# A nanobody against Hydrogenase-4 component J

Target, bacterial Hydrogenase-4 component J: MNGDIVFYRLNAKIMERDGDIPADAKQVIYYSLAIGHHVGVFDCFKPVLRCSGDFYQRLVTALPEGEARRKLDGIHRFGEITIDRSHTELLGAAIDQVSPALDSESADWLRELGTSLAAIEAEPAIYLMGRRL

Starting nanobody: EVQLVESGGGQVETGGSLRLSCQASGSTFSRYAMAWFRQRPGKEREFVATIAWDDGTATYGSSVKGRFTISRDNAKSTVYLQMNSLKPEDTAVYYCYAQRWRDYSWGQGTQVTVSS

Backbone model:
Amino acid sequence: MNGDIVFYRLNAKIMERDGDIPADAKQVIYYSLAIGHHVGVFDCFKPVLRCSGDFYQRLVTALPEGEARRKLDGIHRFGEITIDRSHTELLGAAIDQVSPALDSESADWLRELGTSLAAIEAEPAIYLMGRRL
Amino acid sequence: EVQLVESGGGQVETGGSLRLSCQASGSTFSRYAMAWFRQRPGKEREFVATIAWDDGTATYGSSVKGRFTISRDNAKSTVYLQMNSLKPEDTAVYYCYAQRWRDYSWGQGTQVTVSS
Repeated sequence: MNGDIVFYRLNAKIMERDGDIPADAKQVIYYSLAIGHHVGVFDCFKPVLRCSGDFYQRLVTALPEGEARRKLDGIHRFGEITIDRSHTELLGAAIDQVSPALDSESADWLRELGTSLAAIEAEPAIYLMGRRL
Repeated sequence: EVQLVESGGGQVETGGSLRLSCQASGSTFSRYAMAWFRQRPGKEREFVATIAWDDGTATYGSSVKGRFTISRDNAKSTVYLQMNSLKPEDTAVYYCYAQRWRDYSWGQGTQVTVSS
């Protein structure tokens, strides 16, 4: 797998409030969202999750067959994925099912994903954007 | 936070059976994946079994597969480990473990001793 996998934690309501967006970032964000491009916008944010492509593939393969695996595998097929409130229970259940049986590094990474799922549940305007660098 | 208390440990002869229980309190038990781990003398803590919260799918460590059965009773907020055909190498402190997304908790452990 070439390139690292990264996930960004974003907030849809930030894009709706001009005063909360730095002026130098505002036009890039609006332009990128208006034309469906995410390049450049995500360079302004720090990723909350990062791993090698090989590590990510092992995690995806360790998930149970089903919708959660298919969702995370979407990075390989589409280059990027979005995780929002509609995915939190699906992904959370899969994390909990496999994490106890995994090595500590894999379990810790999945637990950090669980932290972002909890953040989305607490504030539905929060979402994750996952992509290959 | 979920609090976990194990019980049912003790001494048993080789070939015997024992049933461990883990009582959960403090949070909604039915939303947690539950697991058993053990720590044998001089060894690292190792995975024994896990059971999913949603469909009850169980997974076992290779050393106990076919001999141990994990189950749960959501009405009683309890997870069980039925241990059959016990061997001296099953002697360990057994720990209950609960996980929901980023939240996790360990029990204090219960001793199981299998005599020759």

The site is a helical surface where the target's acidic Glu89, Asp96 and Glu121 and basic Arg111 lie among nonpolar residues such as Pro100 and Ala118. The nanobody meets it with all three CDR loops and framework residues Phe37 and Phe47. Numbering is sequential along each chain, not by an antibody scheme.

All structures and binding effects here are computed, not measured in a laboratory. Each candidate swaps several binder residues in the best design so far and is compared with it. Swaps carry forward only where stated.

## CDR3 and its neighbours

In CDR3, Trp101 spans the target from Thr88 to Glu121, and Arg102 rests on target Thr115 and Ala118. Is a candidate with Trp101 to Leu and Arg102 to Val worth pursuing?

Prediction: No, it binds far worse. No reliable pose emerges. Shrinking both residues may leave the loop poorly supported, though neither swap can be singled out.

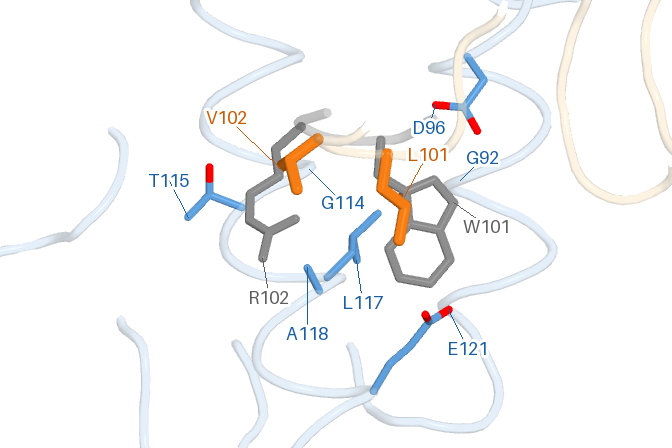
Trp101 to Leu and Arg102 to Val near target Asp96, Thr115 and Ala118, with old side chains gray, new ones orange and target residues blue. In every panel, a dashed line is a polar contact in that particular model; the text counts only contacts that most of the models share.

Arg31 forms a salt bridge with target Glu89, Ala52 grazes target Gln97, and Tyr97 hydrogen-bonds to target Arg111. Do Arg31 to Glu, Ala52 to Met and Tyr97 to Leu tighten or loosen binding?

Prediction: They loosen it greatly. The binder's placement becomes uncertain. Glu31 would face another acid, and leucine cannot make the tyrosine's hydrogen bond; either could contribute.

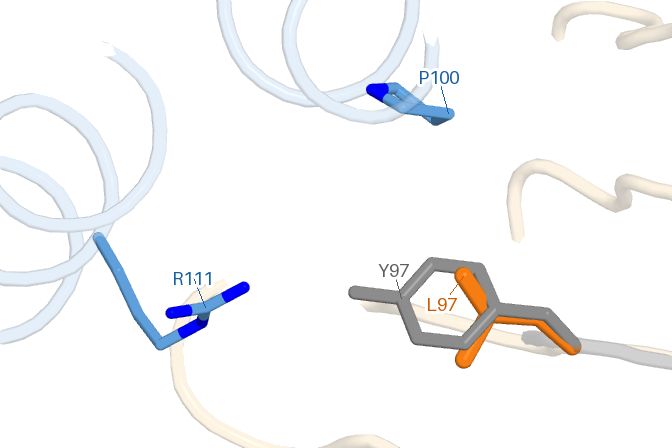
Tyr97 to Leu, laid onto the earlier pose, near target Pro100 and Arg111.

Thr50 lies against target Pro100, Arg100 pairs with target Glu89, and Arg102 still meets target Thr115 and Ala118. Would Thr50 to Ser, Arg100 to Ala and Arg102 to Val hurt binding?

Prediction: Yes, badly. No convincing complex forms. Valine at 102 has now accompanied two losses, so its branching next to the backbone may suit this loop poorly.

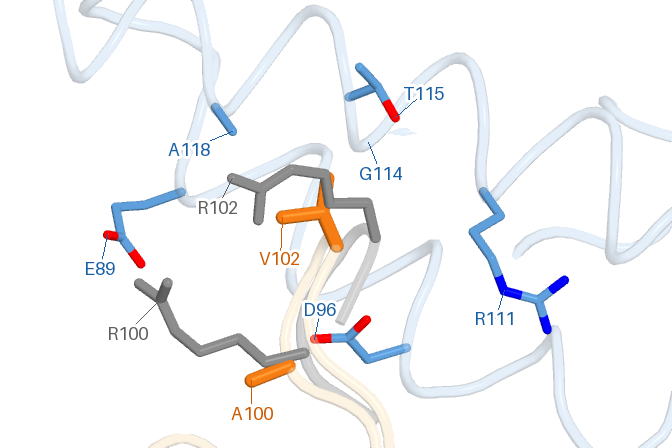
Arg100 to Ala and Arg102 to Val, laid onto the earlier pose, near target Glu89 and Thr115.

Alongside those two arginines, Tyr104 leans on target Arg111. Do Arg100 to Tyr, Arg102 to Ala and Tyr104 to Ser disrupt association?

Prediction: No, it is about the same, and the starting design stays. Tyr100 only brushes target Glu89 and Asp96, and Ser104 loses steady contact. Ala102 fits against target Gly114 and Thr115, while binder Gln99 settles on target Asp96. Neither arginine appears indispensable.

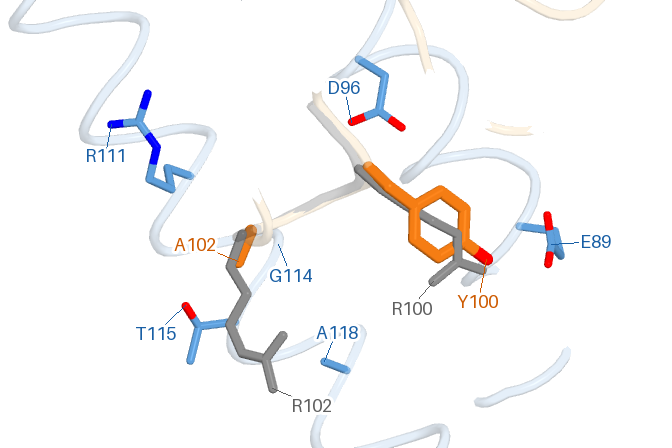
Arg100 to Tyr and Arg102 to Ala near target Glu89, Gly114 and Thr115.

Gln99 skims the target around Asp96, Trp101 makes its broad contact, and Tyr104 meets target Arg111. Suppose we make Gln99 to Ile, Trp101 to Leu and Tyr104 to Glu. Is the binder poorer?

Prediction: No, it is better, and these swaps carry forward. Ile99 packs against target Asp96. Leu101 keeps the backbone hydrogen bond to that residue and touches target Gly114, Leu117 and Ala118. Glu104 forms a salt bridge with target Arg111, binder Arg100 switches from target Glu89 to Glu121, and binder Arg102 pairs with target Glu112. Better charge matching plausibly helps, and tryptophan is evidently not required.

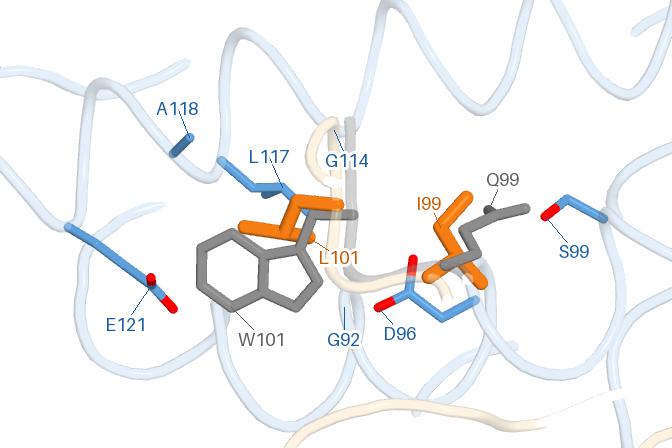
Trp101 to Leu and Gln99 to Ile near target Asp96, Leu117 and Ala118.

Arg31 and Arg100 now pair with target Glu89 and Glu121, respectively, and Leu101 sits against target Leu117. Are Arg31 to Lys, Arg100 to Ser and Leu101 to Arg tolerated without loss of affinity?

Prediction: No, much affinity is lost. The pose is unresolved. A charged side chain probably fits poorly in the leucine's largely nonpolar setting.

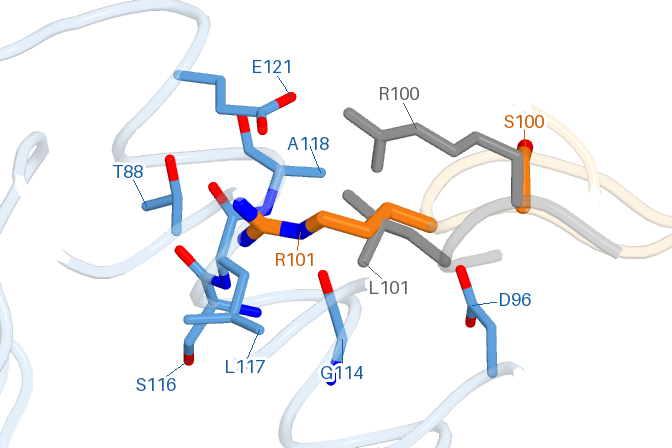
Leu101 to Arg and Arg100 to Ser, laid onto the earlier pose, near target Leu117 and Glu121.

## The surface from target Ala93 to Pro100

Ala33 touches target Asp96, Ala35 touches target Pro100, and Thr50 grazes target Gln97 and Pro100. Are Ala33 to Tyr, Ala35 to Val and Thr50 to Tyr worth pursuing?

Prediction: No, binding is far worse. No dependable pose is found. All three add bulk where small residues approach the target, so crowding is likely.

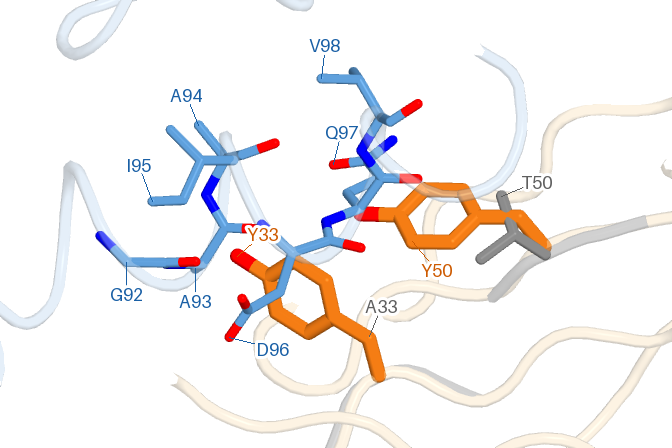
Ala33 to Tyr and Thr50 to Tyr, laid onto the earlier pose, near target Asp96 and Gln97.

Ala52 and Trp53 contact target Gln97 and Ala93, while Arg102 and Glu104 pair with target Glu112 and Arg111. With Ala52 to Asn, Trp53 to Leu, Arg102 to Lys and Glu104 to Arg, is binding tighter or looser?

Prediction: Much looser. The binder has no clear placement. Arg104 is a natural suspect, since it would turn attraction to target Arg111 into repulsion.

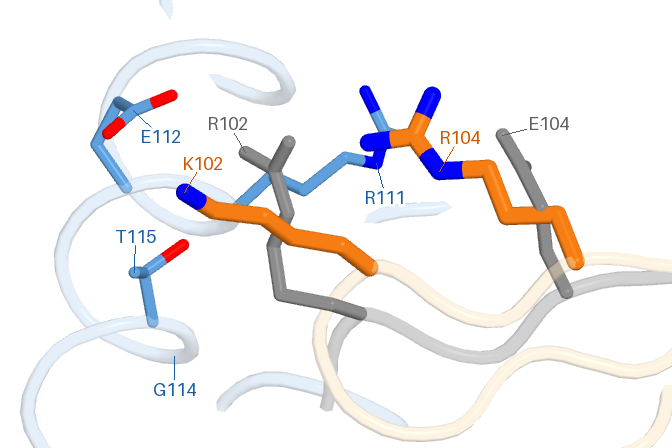
Arg102 to Lys and Glu104 to Arg, laid onto the earlier pose, near target Arg111 and Glu112.

Arg31 pairs with target Glu89, Thr57 meets target Gln97, and Tyr97 now rests on target Pro100. Would Arg31 to Tyr, Thr57 to Gln and Tyr97 to Phe hurt?

Prediction: Yes, severely. No trustworthy pose remains, and the contacts do not reveal which swap matters.

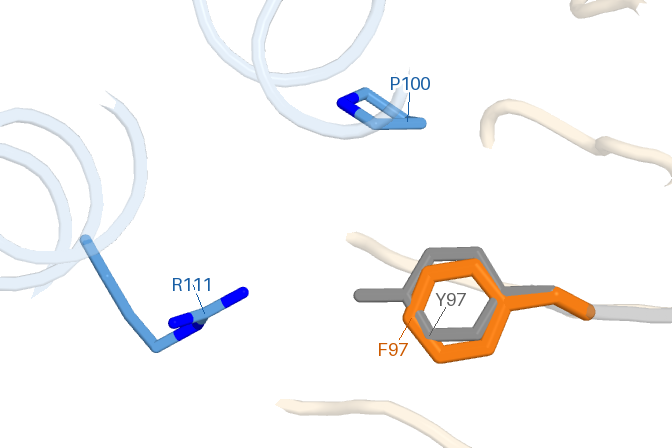
Tyr97 to Phe, laid onto the earlier pose, near target Pro100 and Arg111.

Asp54 just reaches target Ala93, Thr57 meets target Gln97, and Arg102 engages target Arg111, Glu112 and Thr115. Do Asp54 to Ile, Thr57 to Ser and Arg102 to Pro disrupt association?

Prediction: No, they promote it, giving a new best design so far. Ile54 packs against target Ala93, Ser57 hydrogen-bonds to target Gln97, and Pro102 covers target Gly114 and Thr115. Binder Leu101 shifts onto target Ile95, Leu110 and Arg111, while binder Arg31 loses its salt bridge. Proline may stiffen the loop in a useful shape, though the credit is shared.

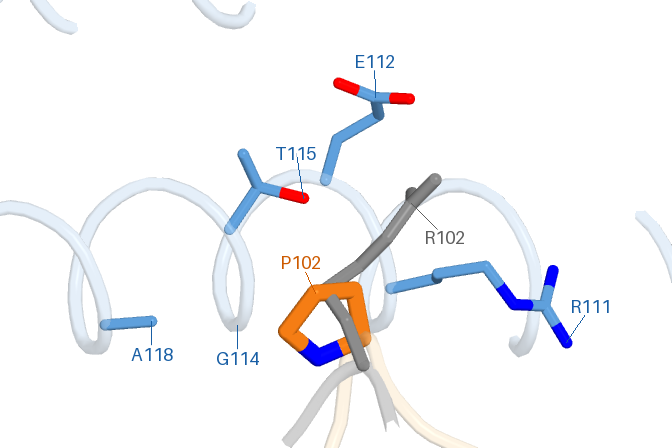
Arg102 to Pro near target Gly114 and Thr115.

## The centre and rim of the interface

Trp53 touches target Glu89 and Ala93 and hydrogen-bonds to target Asp96, which Ile99 also contacts. Suppose we make Trp53 to Ser and Ile99 to Lys. Is the binder poorer?

Prediction: Yes, far poorer. The pose becomes unreliable. Lysine might seem a good partner for an aspartate, but it may be costly to bury here, close to target Arg111.

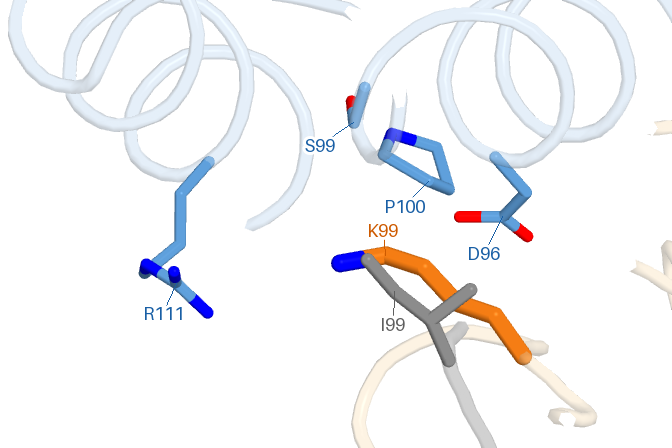
Ile99 to Lys near target Asp96 and Arg111.

Thr50 grazes target Pro100, Ile54 meets target Ala93, Arg100 pairs with target Glu121, and Leu101 nestles against target Ile95 and Leu110. Are Thr50 to Gly, Ile54 to Gly, Arg100 to Leu and Leu101 to Ile tolerated?

Prediction: No, affinity falls sharply. No firm pose appears. Two glycines may loosen CDR2, and isoleucine branches differently from leucine, but the causes cannot be separated.

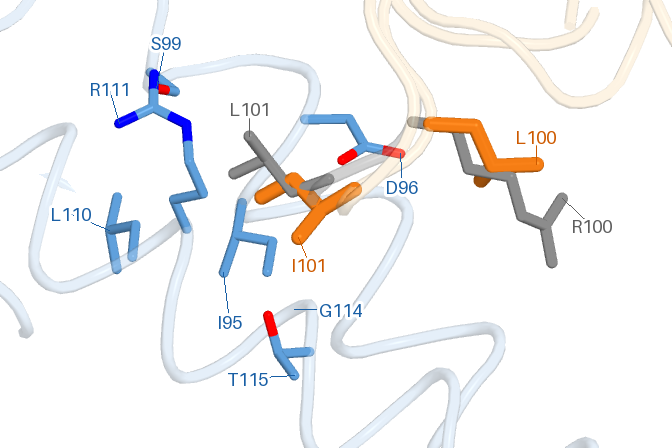
Leu101 to Ile and Arg100 to Leu, laid onto the earlier pose, near target Ile95 and Leu110.

Ala52 touches target Gln97, while Asp55, Gly56 and Asp103 make no lasting target contact. Are Ala52 to Ser, Asp55 to Gly, Gly56 to Asn and Asp103 to Leu worth pursuing?

Prediction: Yes, binding improves, and all four are kept. Ser52 retains its contact, the other three gain none, and binder Ile54 leaves target Ala93. The contacts do not explain the gain; shedding two negative charges near an acidic surface is one possibility.

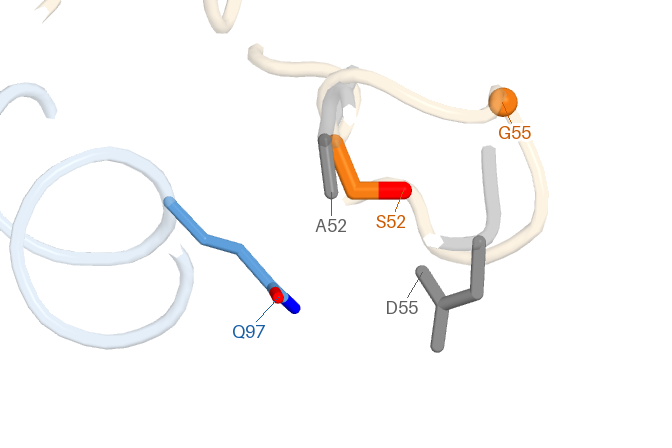
Ala52 to Ser and Asp55 to Gly, with target Gln97.

Thr50 now packs against target Pro100, Pro102 covers target Gly114 and Thr115, and Glu104 pairs with target Arg111. Do Thr50 to Ile, Pro102 to Arg and Glu104 to Asp tighten or loosen binding?

Prediction: They loosen it greatly. No pose is well supported. Arginine has worked at 102 before, so the shorter reach of Asp104 or the bulk of Ile50 may matter.

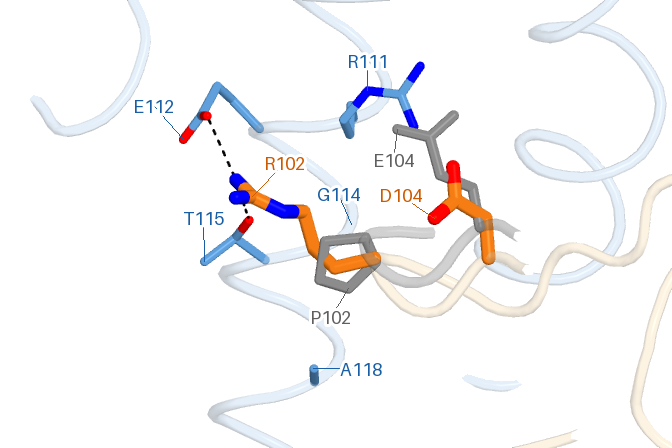
Pro102 to Arg and Glu104 to Asp near target Arg111 and Thr115.

Arg31 now hardly reaches target Glu89, and Trp53 rests on target Ala93. Would Arg31 to Lys and Trp53 to Ser hurt?

Prediction: No, they help, and both carry forward. Neither new residue touches the target steadily, so contacts offer no explanation. Each appeared in an earlier losing candidate, suggesting that its companions or the surrounding sequence caused that loss.

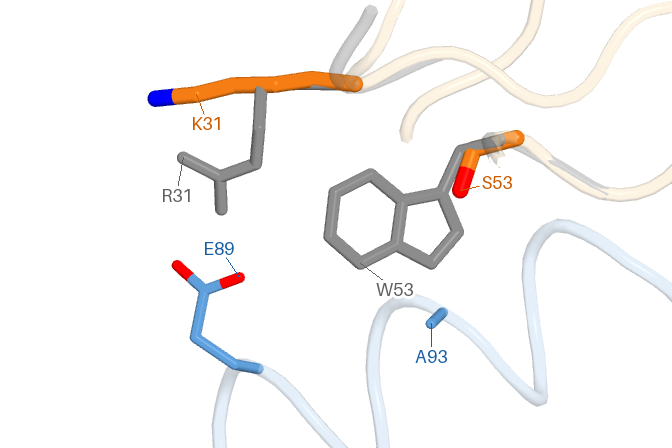
Trp53 to Ser and Arg31 to Lys, with target Glu89 and Ala93.

Ala33 and Ser52 meet target Asp96 and Gln97, while Leu101 and Pro102 lie against target Leu110 and Thr115, among others. Do Ala33 to Ser, Ser52 to Tyr, Leu101 to Lys and Pro102 to Ala disrupt association?

Prediction: Yes, strongly. Ser33 and Ala102 gain hydrogen bonds to target Asp96, and Tyr52 still touches target Gln97. Lys101 pairs with target Glu121 but abandons target Ile95 and Leu110. Binder Thr50 loses its packing and binder Ser57 its hydrogen bond. The new polar contacts apparently cannot repay those losses.

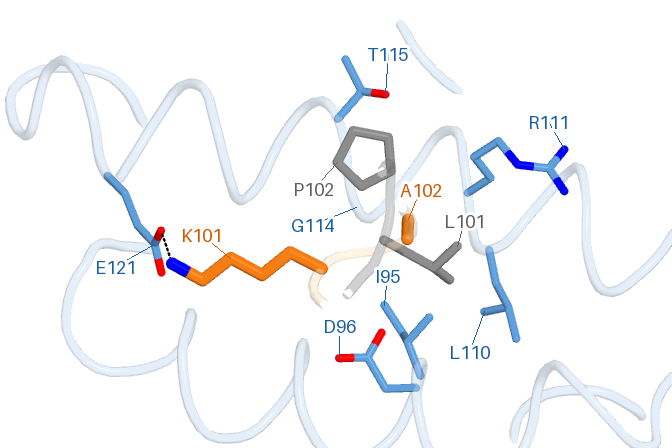
Leu101 to Lys and Pro102 to Ala near target Ile95, Leu110 and Glu121.

Ala33 touches target Asp96, Ser57 hydrogen-bonds to target Gln97, and Pro102 covers target Gly114 and Thr115. Suppose we make Ala33 to Pro, Ser57 to Thr and Pro102 to Ile. Is the binder poorer?

Prediction: Yes, much poorer. Its placement is again uncertain. Proline may distort the backbone at 33, and isoleucine at 102 shares valine's branching.

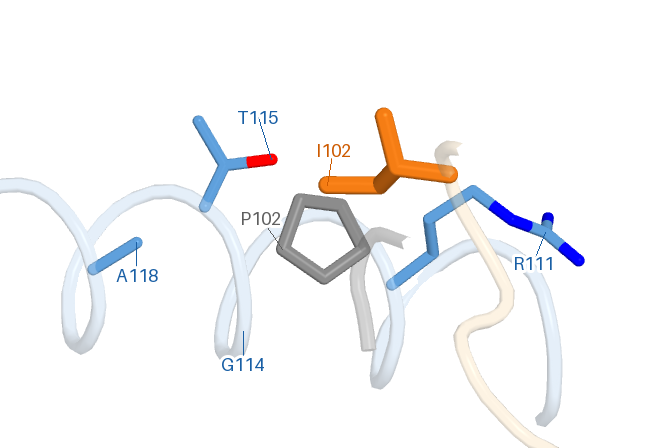
Pro102 to Ile, laid onto the earlier pose, near target Gly114 and Thr115.

## What this target wants

The overall best is the candidate that added Lys31 and Ser53. It has a confidently modelled interface and is predicted to bind far better than the start.

Final nanobody: EVQLVESGGGQVETGGSLRLSCQASGSTFSKYAMAWFRQRPGKEREFVATISSIGNSATYGSSVKGRFTISRDNAKSTVYLQMNSLKPEDTAVYYCYAIRLPLESWGQGTQVTVSS

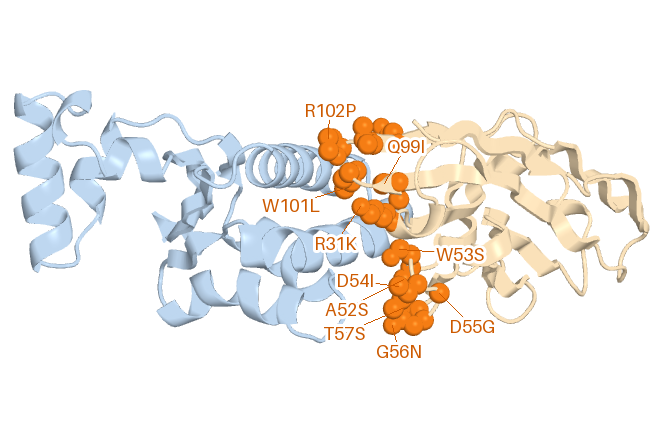
The final complex, with the target pale blue, the binder pale orange and side chains that differ from the start as orange spheres.

The predictions favor a compact, largely nonpolar CDR3 contact. Binder Ile99 packs against target Asp96, and binder Leu101 meets target Ile95, Leu110 and Arg111 while its backbone bonds to target Asp96. Binder Pro102 covers target Gly114 and Thr115, and binder Glu104 supplies the negative charge for target Arg111.

They also favor surrounding target Pro100 with the binder's aromatic Phe37, Phe47 and Tyr97 and small Ala35 and Thr50. Binder Ala33 fits against target Asp96, and serines at 52 and 57 suit target Gln97. Contacts with target Glu89 and Ala93 appear dispensable.

The predictions argue against added bulk at binder positions 33, 35 and 50, positive charge at 99, 101 or 104, and valine or isoleucine at 102. Because every candidate combines swaps, these preferences remain inferences.